# Reading an antibody interface with a RelE/ParE family toxin

The surface this binder covers spans helices and loops, where lysine and arginine side chains lie among aromatic rings and glutamates. It belongs to a type II toxin-antitoxin system RelE/ParE family toxin from Synechococcus lacustris.

Target sequence: MIDFAFHPEAQNEFKFSIDIYEEYEKSLGHKFAVEVFRTVERILMYPDAWPFINSSIRRCLLRRFPYGIIYAYNKQKEEIIVLAVMHLHRDPKYWVYRV

The binder is an antibody Fv, numbered sequentially along each chain.

Starting design: VH: DVQLQESGPSLVKPSQTLSLTCSVTGDSSLWDEWSWIRKFPGNRLEYMGYVFGPDHTDYNPSLKSRISITRDTSKNQYYLDLNSVTTEDTATYYCANDDYGYWGQGTLVTVSA VL: DIVLTQSPATLSVTPGNSVSLSCRASQSVSKELHWYQQKSHESPRLLIKYASTLQSGIPSRFSGSGSGTDFTLSINSVETEDFGMYFCQQDFMFPSTFGGGTKLEIK

In silico complex, binder last:
């Protein structure tokens, strides 16, 4: 069983993005949150299936929303940490320090 | 409730672009997913791609750069363009909404010289 | 792509009897498996979402079960209006994919 956690700043990004989508339309923030959790489920089921974006960090794209889940997988410890819930138009440098 | 209707040519020549329109009536949202799905002779269904929100699209890799799905919000219409068609693209084409609860009636497109 | 294999390809049944249709995925799709009915000259009609959630307006004689790779659509006491094609669809991994269908026909 793989242990899973959000980096605190990734959790804050997630909450902030929910609020942004809720401003566009009522319940859209909920639809976004559901899609994030579905993407996390895909990561947990297939932690090695998603492309690397650097030597050790992977990205799994959300369906529908222009976001990706940035995560690190430690196979030996069976641990996953979500480093960012990142809008695809952002420069990825901002989460590099969360490793 | 939402109603969908496909329209466009029933016959297209090889190498041309197949262009279809999905017209939507009833309650719909900018933030619904609008998909194109086709059914080949022999009952094989293929998911082609979708548009969601203002301009987010995703396409089946099997169609690569041949496919484009666009929208016109003022007309509540969604468009499928499939470039460089061959006889293998002969199928019934459907548009469908967010959770696949509403499908259009389908339009048969034959690709033939 | 995730391959969905439906069996049997054709199922002949006398009205009043019960049937089960199978859909098997080449890899786990969790519960993201949906069932459709399509009659001649009609568009697909969604019956079941997420393996087991019966859609509004669908008769209670339809039910779905399964998770992971093995899924079943059951029809209790088949009625004459139930004859037609049945398709499964996974929406867990992009692109979404469909099974080859099971034809339900009168015996």
């Amino acid at each position: 069983m793989i242990d899973f956690a959000f980096h605190p700043e990734a959790q804050n990004e997630f909450k902030f993005s929910i609020d942004i989508y809720e401003e566009y339309e009522k319940s859209l923030g909920h639809k976004f949150a559901v899609e994030v959790f579905r993407t996390v489920e895909r990561i947990l089921m297939y932690p090695d299936a998603w492309p690397f974006i650097n030597s050790s960090i992977r990205r799994c794209l959300l369906r529908r929303f222009p976001y990706g889940i940035i995560y690190a997988y430690n196979k030996q410890k069976e641990e996953i940490i979500v480093l960012a819930v990142m809008h695809l138009h952002r420069d990825p440098k901002y989460w590099v320090y969360r490793v | 409730d939402v109603q969908l209707q496909e329209s466009g040519p029933s016959l297209v020549k090889p190498s041309q672009t197949l262009s279809l329109t999905c017209s939507v009536t009833g309650d719909s949202s900018l933030w619904d997913e609008w998909s194109w799905i086709r059914k080949f002779p022999g009952n094989r269904l293929e998911y082609m791609g979708y548009v969601f929100g203002p301009d987010h699209t995703d396409y089946n890799p099997s169609l690569k750069s041949r496919i484009s799905i666009t929208r016109d919000t003022s007309k509540n219409q969604y468009y499928l363009d499939l470039n460089s068609v061959t006889t293998e693209d002969t199928a019934t084409y459907y548009c469908a909404n967010d959770d696949y609860g509403y499908w259009g009636q389908g339009t048969l497109v034959t690709v033939s010289a | 792509d995730i391959v969905l294999t439906q069996s049997p390809a054709t199922l002949s049944v006398t009205p009043g009897n019960s049937v089960s249709l199978s859909c098997r995925a080449s890899q786990s799709v969790s519960k993201e498996l949906h069932w459709y009915q399509q009659k001649s000259h009609e568009s697909p009609r969604l019956l079941i979402k997420y393996a087991s959630t019966l859609q509004s307006g669908i008769p209670s004689r339809f039910s779905g079960s399964g998770s992971g790779t093995d899924f079943t659509l059951s029809i209790n006491s088949v009625e004459t209006e139930d004859f037609g094609m049945y398709f499964c669809q996974q929406d867990f991994m992009f692109p979404s994919t469909f099974g080859g269908g099971t034809k339900l026909e009168i015996k």

Every structure and binding outcome here comes from computation, not experiment.

At the start, heavy-chain Trp31 lies against target Tyr21, Tyr24, Glu25 and Leu28, while acidic and aromatic residues surround target Arg63 and Arg64. Light-chain Phe92 rests on target Glu41, Arg42, Met45 and Tyr46. This design is our first running best.

## Leucine in place of heavy-chain Tyr50, phenylalanine in place of light-chain Tyr50

In short, what is the expected effect of these mutations on binding?

Prediction: Expected to diminish it greatly. The heavy-chain tyrosine hydrogen-bonds to the backbone of target Arg64, and the light-chain tyrosine to target Arg38. Neither new side chain can form such a bond, which may explain the loss, but the variant has no reliable pose to inspect.

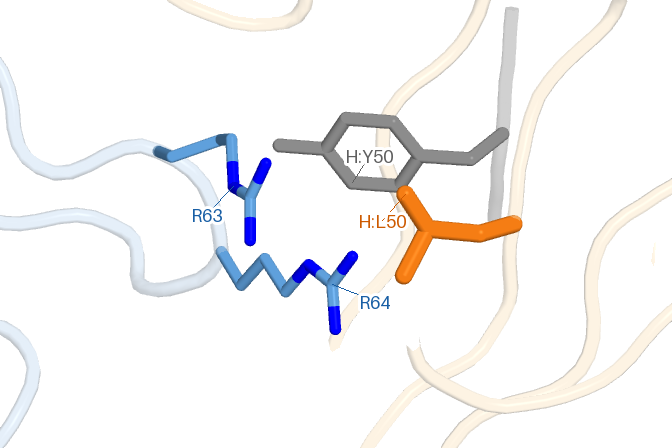
Leucine in place of heavy-chain Tyr50 near target Arg63 and Arg64, with the old side chain gray, the new one orange and target residues blue. Only one of the repeated predictions is pictured each time, with dashes for its possible hydrogen bonds; some don't hold up in repeat predictions, and the text doesn't count them.

## Isoleucine in place of heavy-chain Leu30, glutamate in place of heavy-chain Pro54

Does this variant gain or lose affinity compared with the running best?

Prediction: It gains affinity and becomes the running best. Neither position holds a steady target contact before or after, so the effect may be indirect. Elsewhere, heavy-chain Asp32 gains a salt bridge to target Lys31, and light-chain Asp91 trades its salt bridge with target Arg63 for a backbone hydrogen bond.

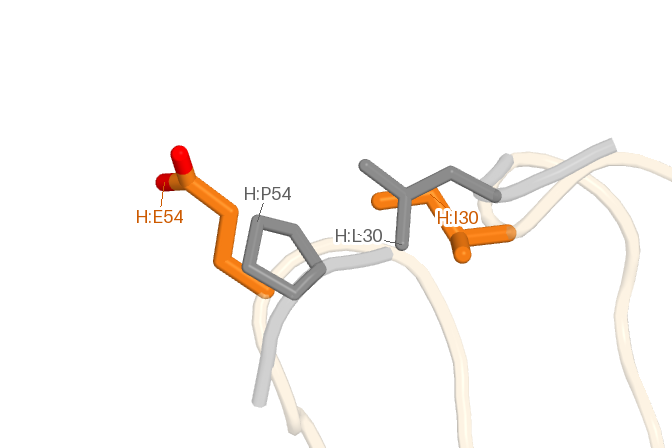
Isoleucine in place of heavy-chain Leu30 and glutamate in place of heavy-chain Pro54, with no target residue close enough to draw.

## Glutamate in place of heavy-chain Ser29, serine in place of heavy-chain Asp99

Would this pair leave the antibody binding any differently?

Prediction: Yes, far more weakly. In the running best, heavy-chain Ser29 hydrogen-bonds to target Glu25, and heavy-chain Asp99 forms salt bridges with target Lys31 and Arg64. The variant cannot be placed confidently, plausibly because it sets one acid beside another while removing a useful charge.

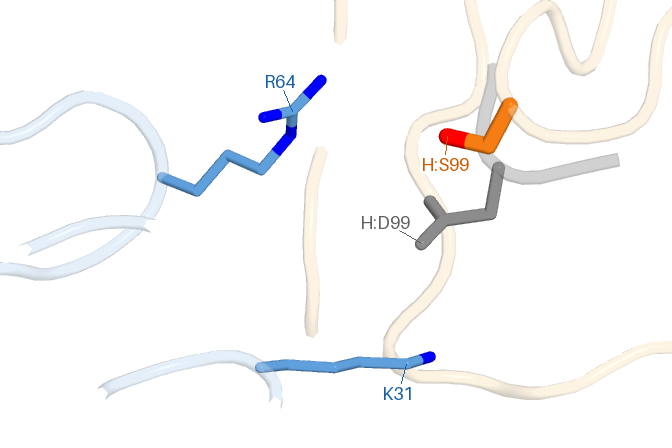
Serine in place of heavy-chain Asp99, with target Lys31 and Arg64.

## Glutamate in place of both heavy-chain Phe52 and Asp99

Would these glutamates help or hurt the interaction?

Prediction: Hurt, badly. The phenylalanine lies against target Lys31, Arg64 and Phe65, and glutamate is a poor substitute for its flat, nonpolar face. The other mutation keeps its charge but may be too long for the existing salt bridges. No dependable pose emerges.

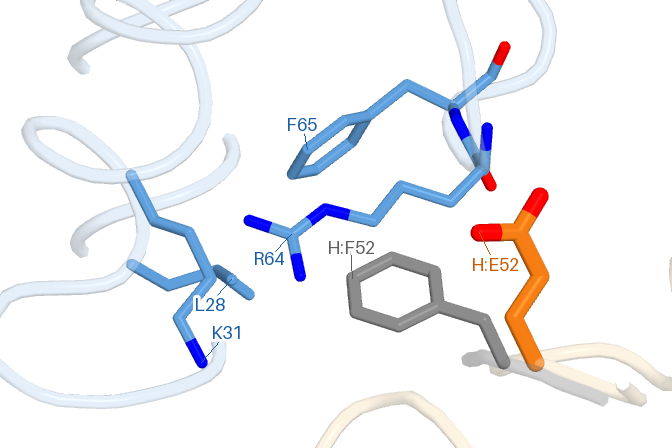
Glutamate in place of heavy-chain Phe52, overlaid on the earlier pose near target Lys31, Arg64 and Phe65.

## Tryptophan in place of heavy-chain Asp32, tyrosine in place of heavy-chain Glu33

These mutations would impair recognition of the target: true?

Prediction: True, recognition would be impaired. The aspartate pairs with target Lys31 and the glutamate with target Arg63. The new tryptophan only grazes target Glu25, and the tyrosine leans on target Arg64. Added packing apparently cannot repay the lost salt bridges.

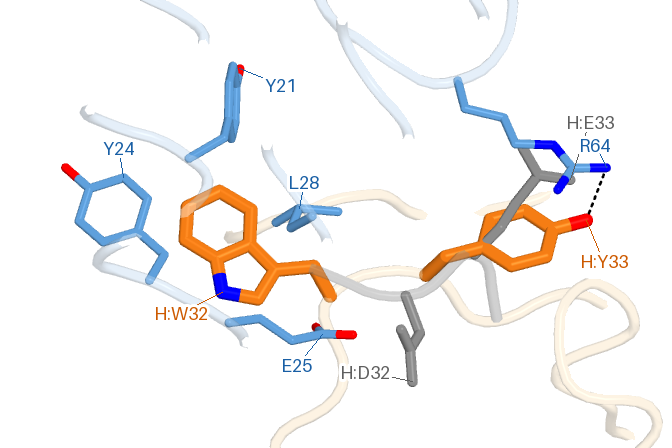
Tryptophan and tyrosine in place of heavy-chain Asp32 and Glu33 near target Glu25 and Arg64, with the old binder overlaid on the new pose.

## Tryptophan in place of heavy-chain Phe52, tyrosine in place of light-chain Met93

Do these larger side chains do anything to binding at all?

Prediction: Yes, they weaken it. The tyrosine keeps methionine's contacts with target Arg42 and Trp50, but the tryptophan misses target Lys31. Heavy-chain Trp31 also loses target Tyr21 and its bond to target Lys31, suggesting a disturbed fit.

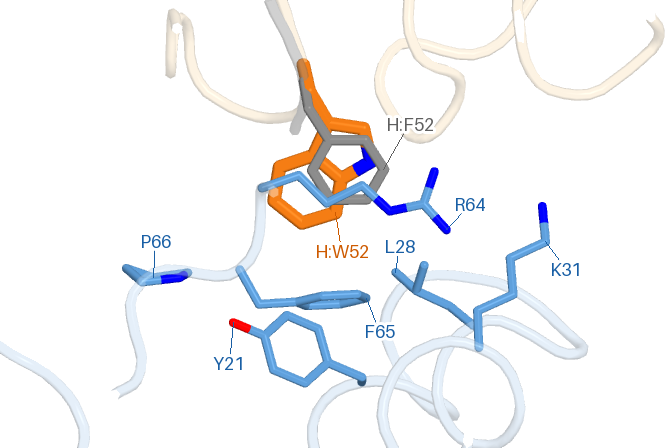
Tryptophan in place of heavy-chain Phe52, with target Lys31, Arg64 and Phe65.

## Valine in place of heavy-chain Phe52, leucine in place of light-chain Phe92

What effect should we expect from these smaller side chains?

Prediction: Expected to diminish binding sharply. Valine keeps target Arg64 but loses target Lys31 and Phe65. Leucine keeps target Arg42 but loses target Glu41 and Met45. Both remain hydrophobic, so size and shape probably matter.

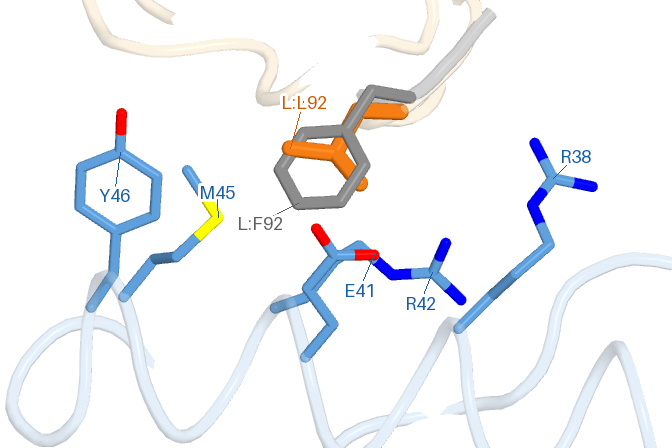
Leucine in place of light-chain Phe92, with target Glu41, Arg42 and Met45.

## Glutamate in place of heavy-chain Tyr50, tyrosine in place of light-chain Asp91

Is affinity gained or lost here?

Prediction: Much affinity is lost. The original tyrosine rests on target Arg64 and bonds to its backbone, while the aspartate makes a backbone hydrogen bond to target Arg63. Both mutations may upset the hold on this loop, though the new pose is uncertain.

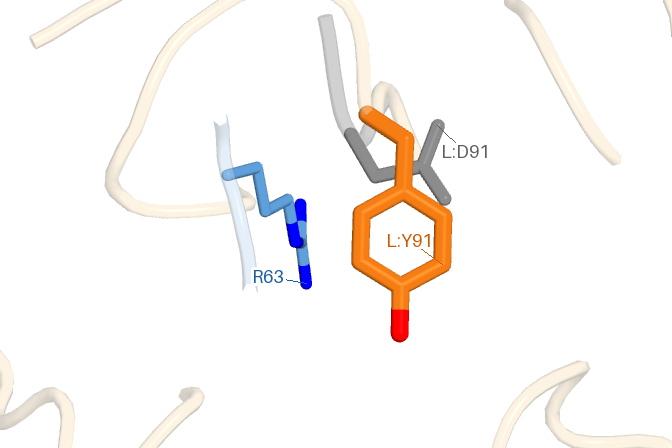
Tyrosine in place of light-chain Asp91, overlaid on the earlier pose near target Arg63.

## Isoleucine in place of heavy-chain Trp31, aspartate in place of heavy-chain His56

Would this variant bind any differently from the running best?

Prediction: Yes, much more weakly. The tryptophan covers target Tyr21, Tyr24, Glu25 and Leu28, and the histidine touches target Arg64. Isoleucine probably cannot span that patch, but no trustworthy pose results, and either mutation could be responsible.

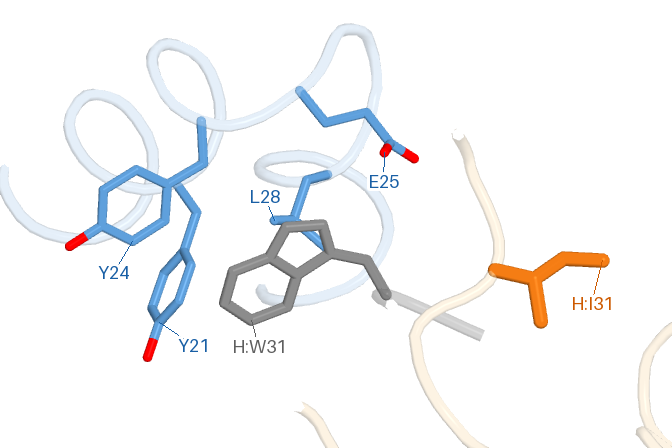
Isoleucine in place of heavy-chain Trp31, overlaid on the earlier pose near target Tyr21, Tyr24, Glu25 and Leu28.

## Tyrosine in place of both light-chain Asp91 and Phe92

Would neighbouring tyrosines help or hurt?

Prediction: Hurt, by a wide margin. Light-chain Tyr91 touches and hydrogen-bonds to target Arg63, but light-chain Tyr92 keeps only target Arg42, giving up target Glu41 and Met45. Extra bulk and a lost negative charge may outweigh the new contact.

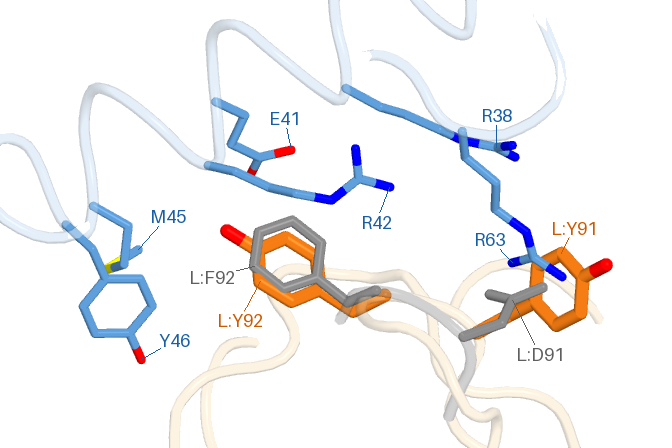
Tyrosine in place of light-chain Asp91 and Phe92, with target Glu41, Arg42, Met45 and Arg63.

## Asparagine in place of light-chain Asp91, leucine in place of light-chain Phe94

Is it true that this pair would impair recognition?

Prediction: Not true; recognition stays about steady, and the running best is unchanged. Asparagine loses the backbone bond and merely brushes target Arg42 and Arg63. Leucine loses phenylalanine's faint touch on target Arg63. These contacts seem to contribute little here.

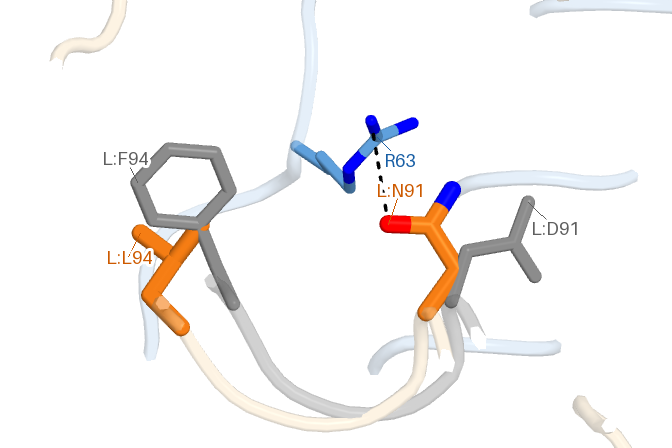
Asparagine and leucine in place of light-chain Asp91 and Phe94, with target Arg63.

## Lysine in place of heavy-chain Tyr100, serine in place of light-chain Glu32

Does this combination do anything to binding?

Prediction: Yes, it strengthens it, and both mutations join the running best. Heavy-chain position 100 has no steady target contact just before or after the change. The serine gives up glutamate's salt bridge to target Arg38 and scarcely reaches it. The contacts do not explain this gain.

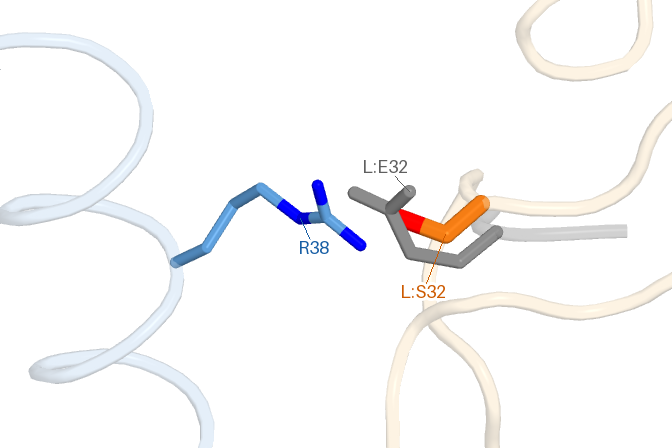
Serine in place of light-chain Glu32, with target Arg38.

## Isoleucine in place of heavy-chain Trp31, arginine in place of light-chain Phe92

Briefly, how should these mutations affect binding?

Prediction: Expected to diminish it severely. The binder adopts a different pose, with isoleucine making no lasting contact and arginine reaching target Leu61, Arg64 and Phe65. Losing both aromatic anchors probably releases the original arrangement.

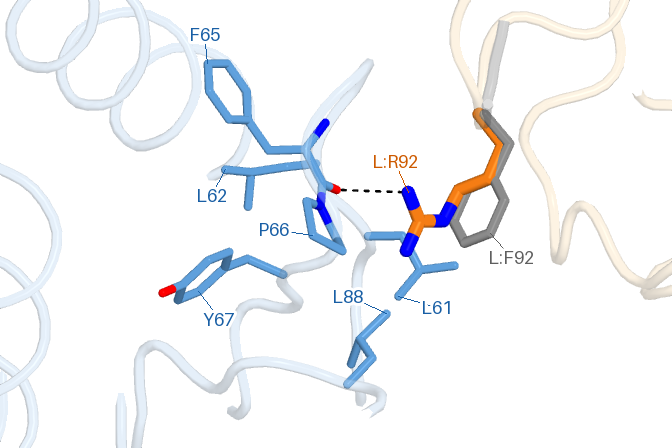
Arginine in place of light-chain Phe92 near target Leu61 and Phe65, with the old binder overlaid on the new pose.

## Asparagine in place of heavy-chain Phe52, threonine in place of light-chain Ser30

Against the running best, does this variant gain or lose affinity?

Prediction: It loses a great deal. Asparagine bonds to the backbone of target Arg64 but abandons target Phe65. Threonine touches target Glu41 without serine's hydrogen bond. Either loss may matter, as may the bond lost between heavy-chain Trp31 and target Lys31.

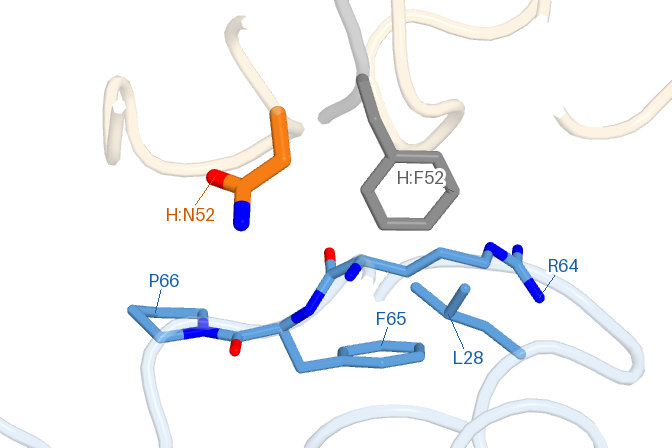
Asparagine in place of heavy-chain Phe52, with target Arg64 and Phe65.

## Serine in place of light-chain Lys31, proline in place of light-chain Phe94

Would the antibody now bind any differently?

Prediction: Yes, more strongly, making this the running best. Proline settles against target Trp50, whereas phenylalanine only skims target Arg63. Light-chain Asp91 also gains a backbone bond to target Arg42. Light-chain position 31 makes no steady contact either way, though removing its charge may ease repulsion from this basic surface. Neither mutation can be credited alone.

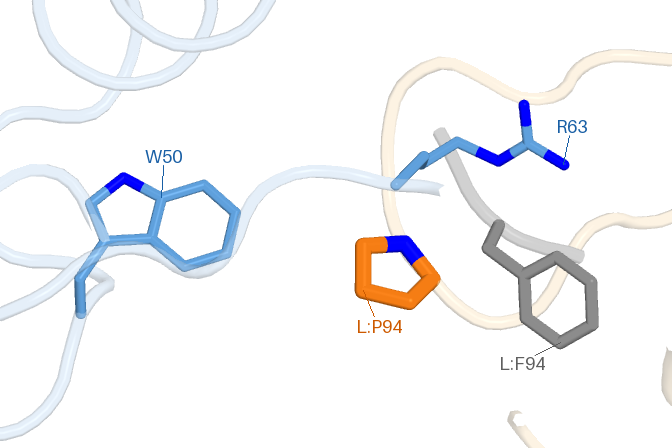
Proline in place of light-chain Phe94, with target Trp50 and Arg63.

## Glutamine in place of heavy-chain Tyr50, leucine in place of light-chain Phe92

Would this pair help or hurt the interaction?

Prediction: Hurt, heavily. The tyrosine holds target Arg64, and the phenylalanine spans target Glu41, Arg42, Met45 and Tyr46. With no convincing pose for the variant, we can only infer that the smaller replacements cover too little surface.

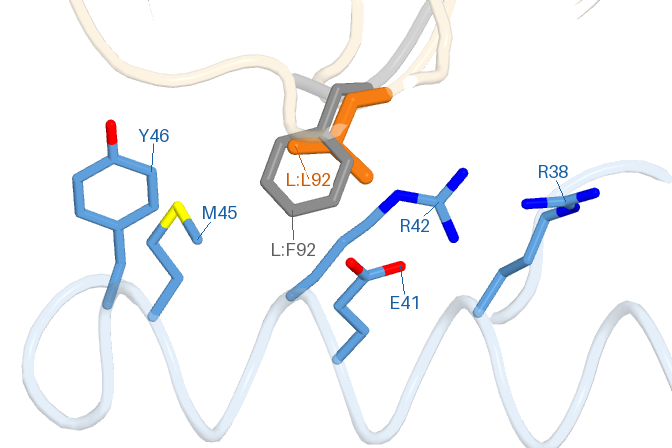
Leucine in place of light-chain Phe92, overlaid on the earlier pose near target Glu41, Arg42, Met45 and Tyr46.

## Valine in place of heavy-chain His56, tryptophan in place of light-chain Asp91

This variant would recognize the target less well: true?

Prediction: True, recognition would be greatly impaired. The histidine lies against target Arg64 and Pro66, and the aspartate again has a salt bridge to target Arg63. Lost charge pairing and crowding by tryptophan are plausible causes, but the variant's placement is unresolved.

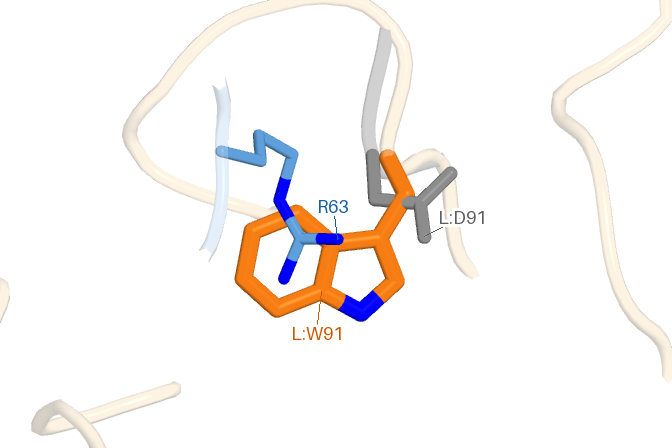
Tryptophan in place of light-chain Asp91, overlaid on the earlier pose near target Arg63.

## Isoleucine in place of heavy-chain Tyr50, leucine in place of heavy-chain Phe52

Does exchanging rings for branched side chains affect binding at all?

Prediction: Yes, it weakens it drastically. Both rings press on target Arg64, and the phenylalanine also meets target Phe65. Aromatic faces suit arginine's flat, charged group in a way aliphatic chains do not, which may be why no reliable pose remains.

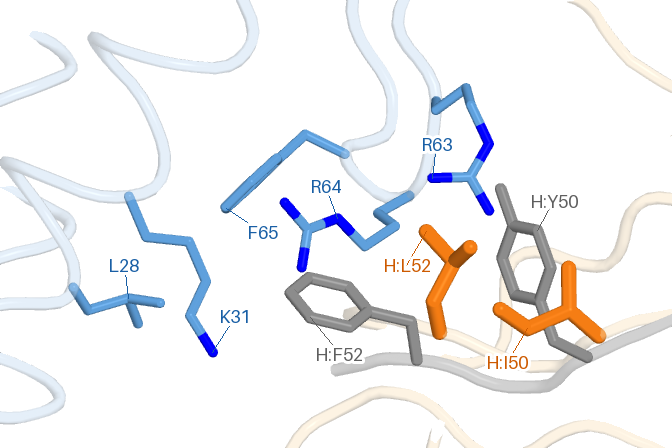
Isoleucine and leucine in place of heavy-chain Tyr50 and Phe52, overlaid on the earlier pose near target Arg63, Arg64 and Phe65.

## What this target wants from a binder

The overall best design is predicted to bind far better than the start, with a confidently modelled interface. Its heavy chain carries isoleucine in place of Leu30, glutamate in place of Pro54 and lysine in place of Tyr100. Its light chain carries serine in place of both Lys31 and Glu32, and proline in place of Phe94.

Final design: VH: DVQLQESGPSLVKPSQTLSLTCSVTGDSSIWDEWSWIRKFPGNRLEYMGYVFGEDHTDYNPSLKSRISITRDTSKNQYYLDLNSVTTEDTATYYCANDDKGYWGQGTLVTVSA VL: DIVLTQSPATLSVTPGNSVSLSCRASQSVSSSLHWYQQKSHESPRLLIKYASTLQSGIPSRFSGSGSGTDFTLSINSVETEDFGMYFCQQDFMPPSTFGGGTKLEIK

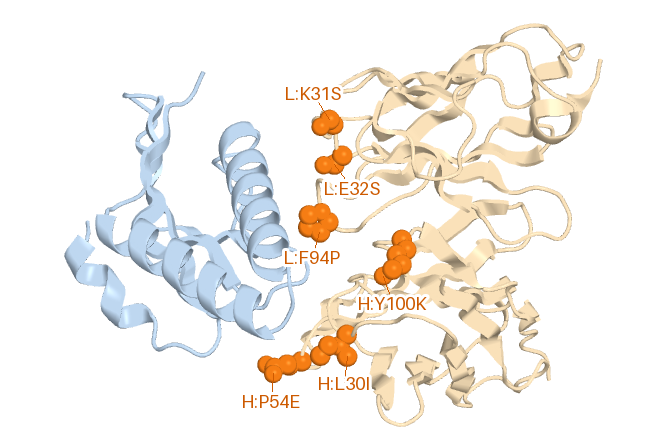
The whole final complex, with the target pale blue, the binder pale orange and side chains that differ from the start as orange spheres.

The predictions favor keeping the aromatic core: heavy-chain Trp31 on the target helix around Tyr24, heavy-chain Tyr50 and Phe52 on target Arg64, and light-chain Phe92 across the target patch from Glu41 to Tyr46. They also favor acids at heavy-chain positions 32, 33 and 99, facing target Lys31, Arg63 and Arg64, with heavy-chain His56 alongside. Light-chain position 91 appears to suit a compact polar residue, either aspartate or asparagine.

Because mutations come in pairs, each positional preference is an inference. Still, the predictions argue against shrinking, enlarging or charging the core rings, and against bulky aromatics at light-chain position 91. Not every salt bridge is needed, since the one to target Arg38 disappears in a variant with better predicted binding. What the predictions favor is adjusting the rim while leaving the central rings and their neighbouring acids in place.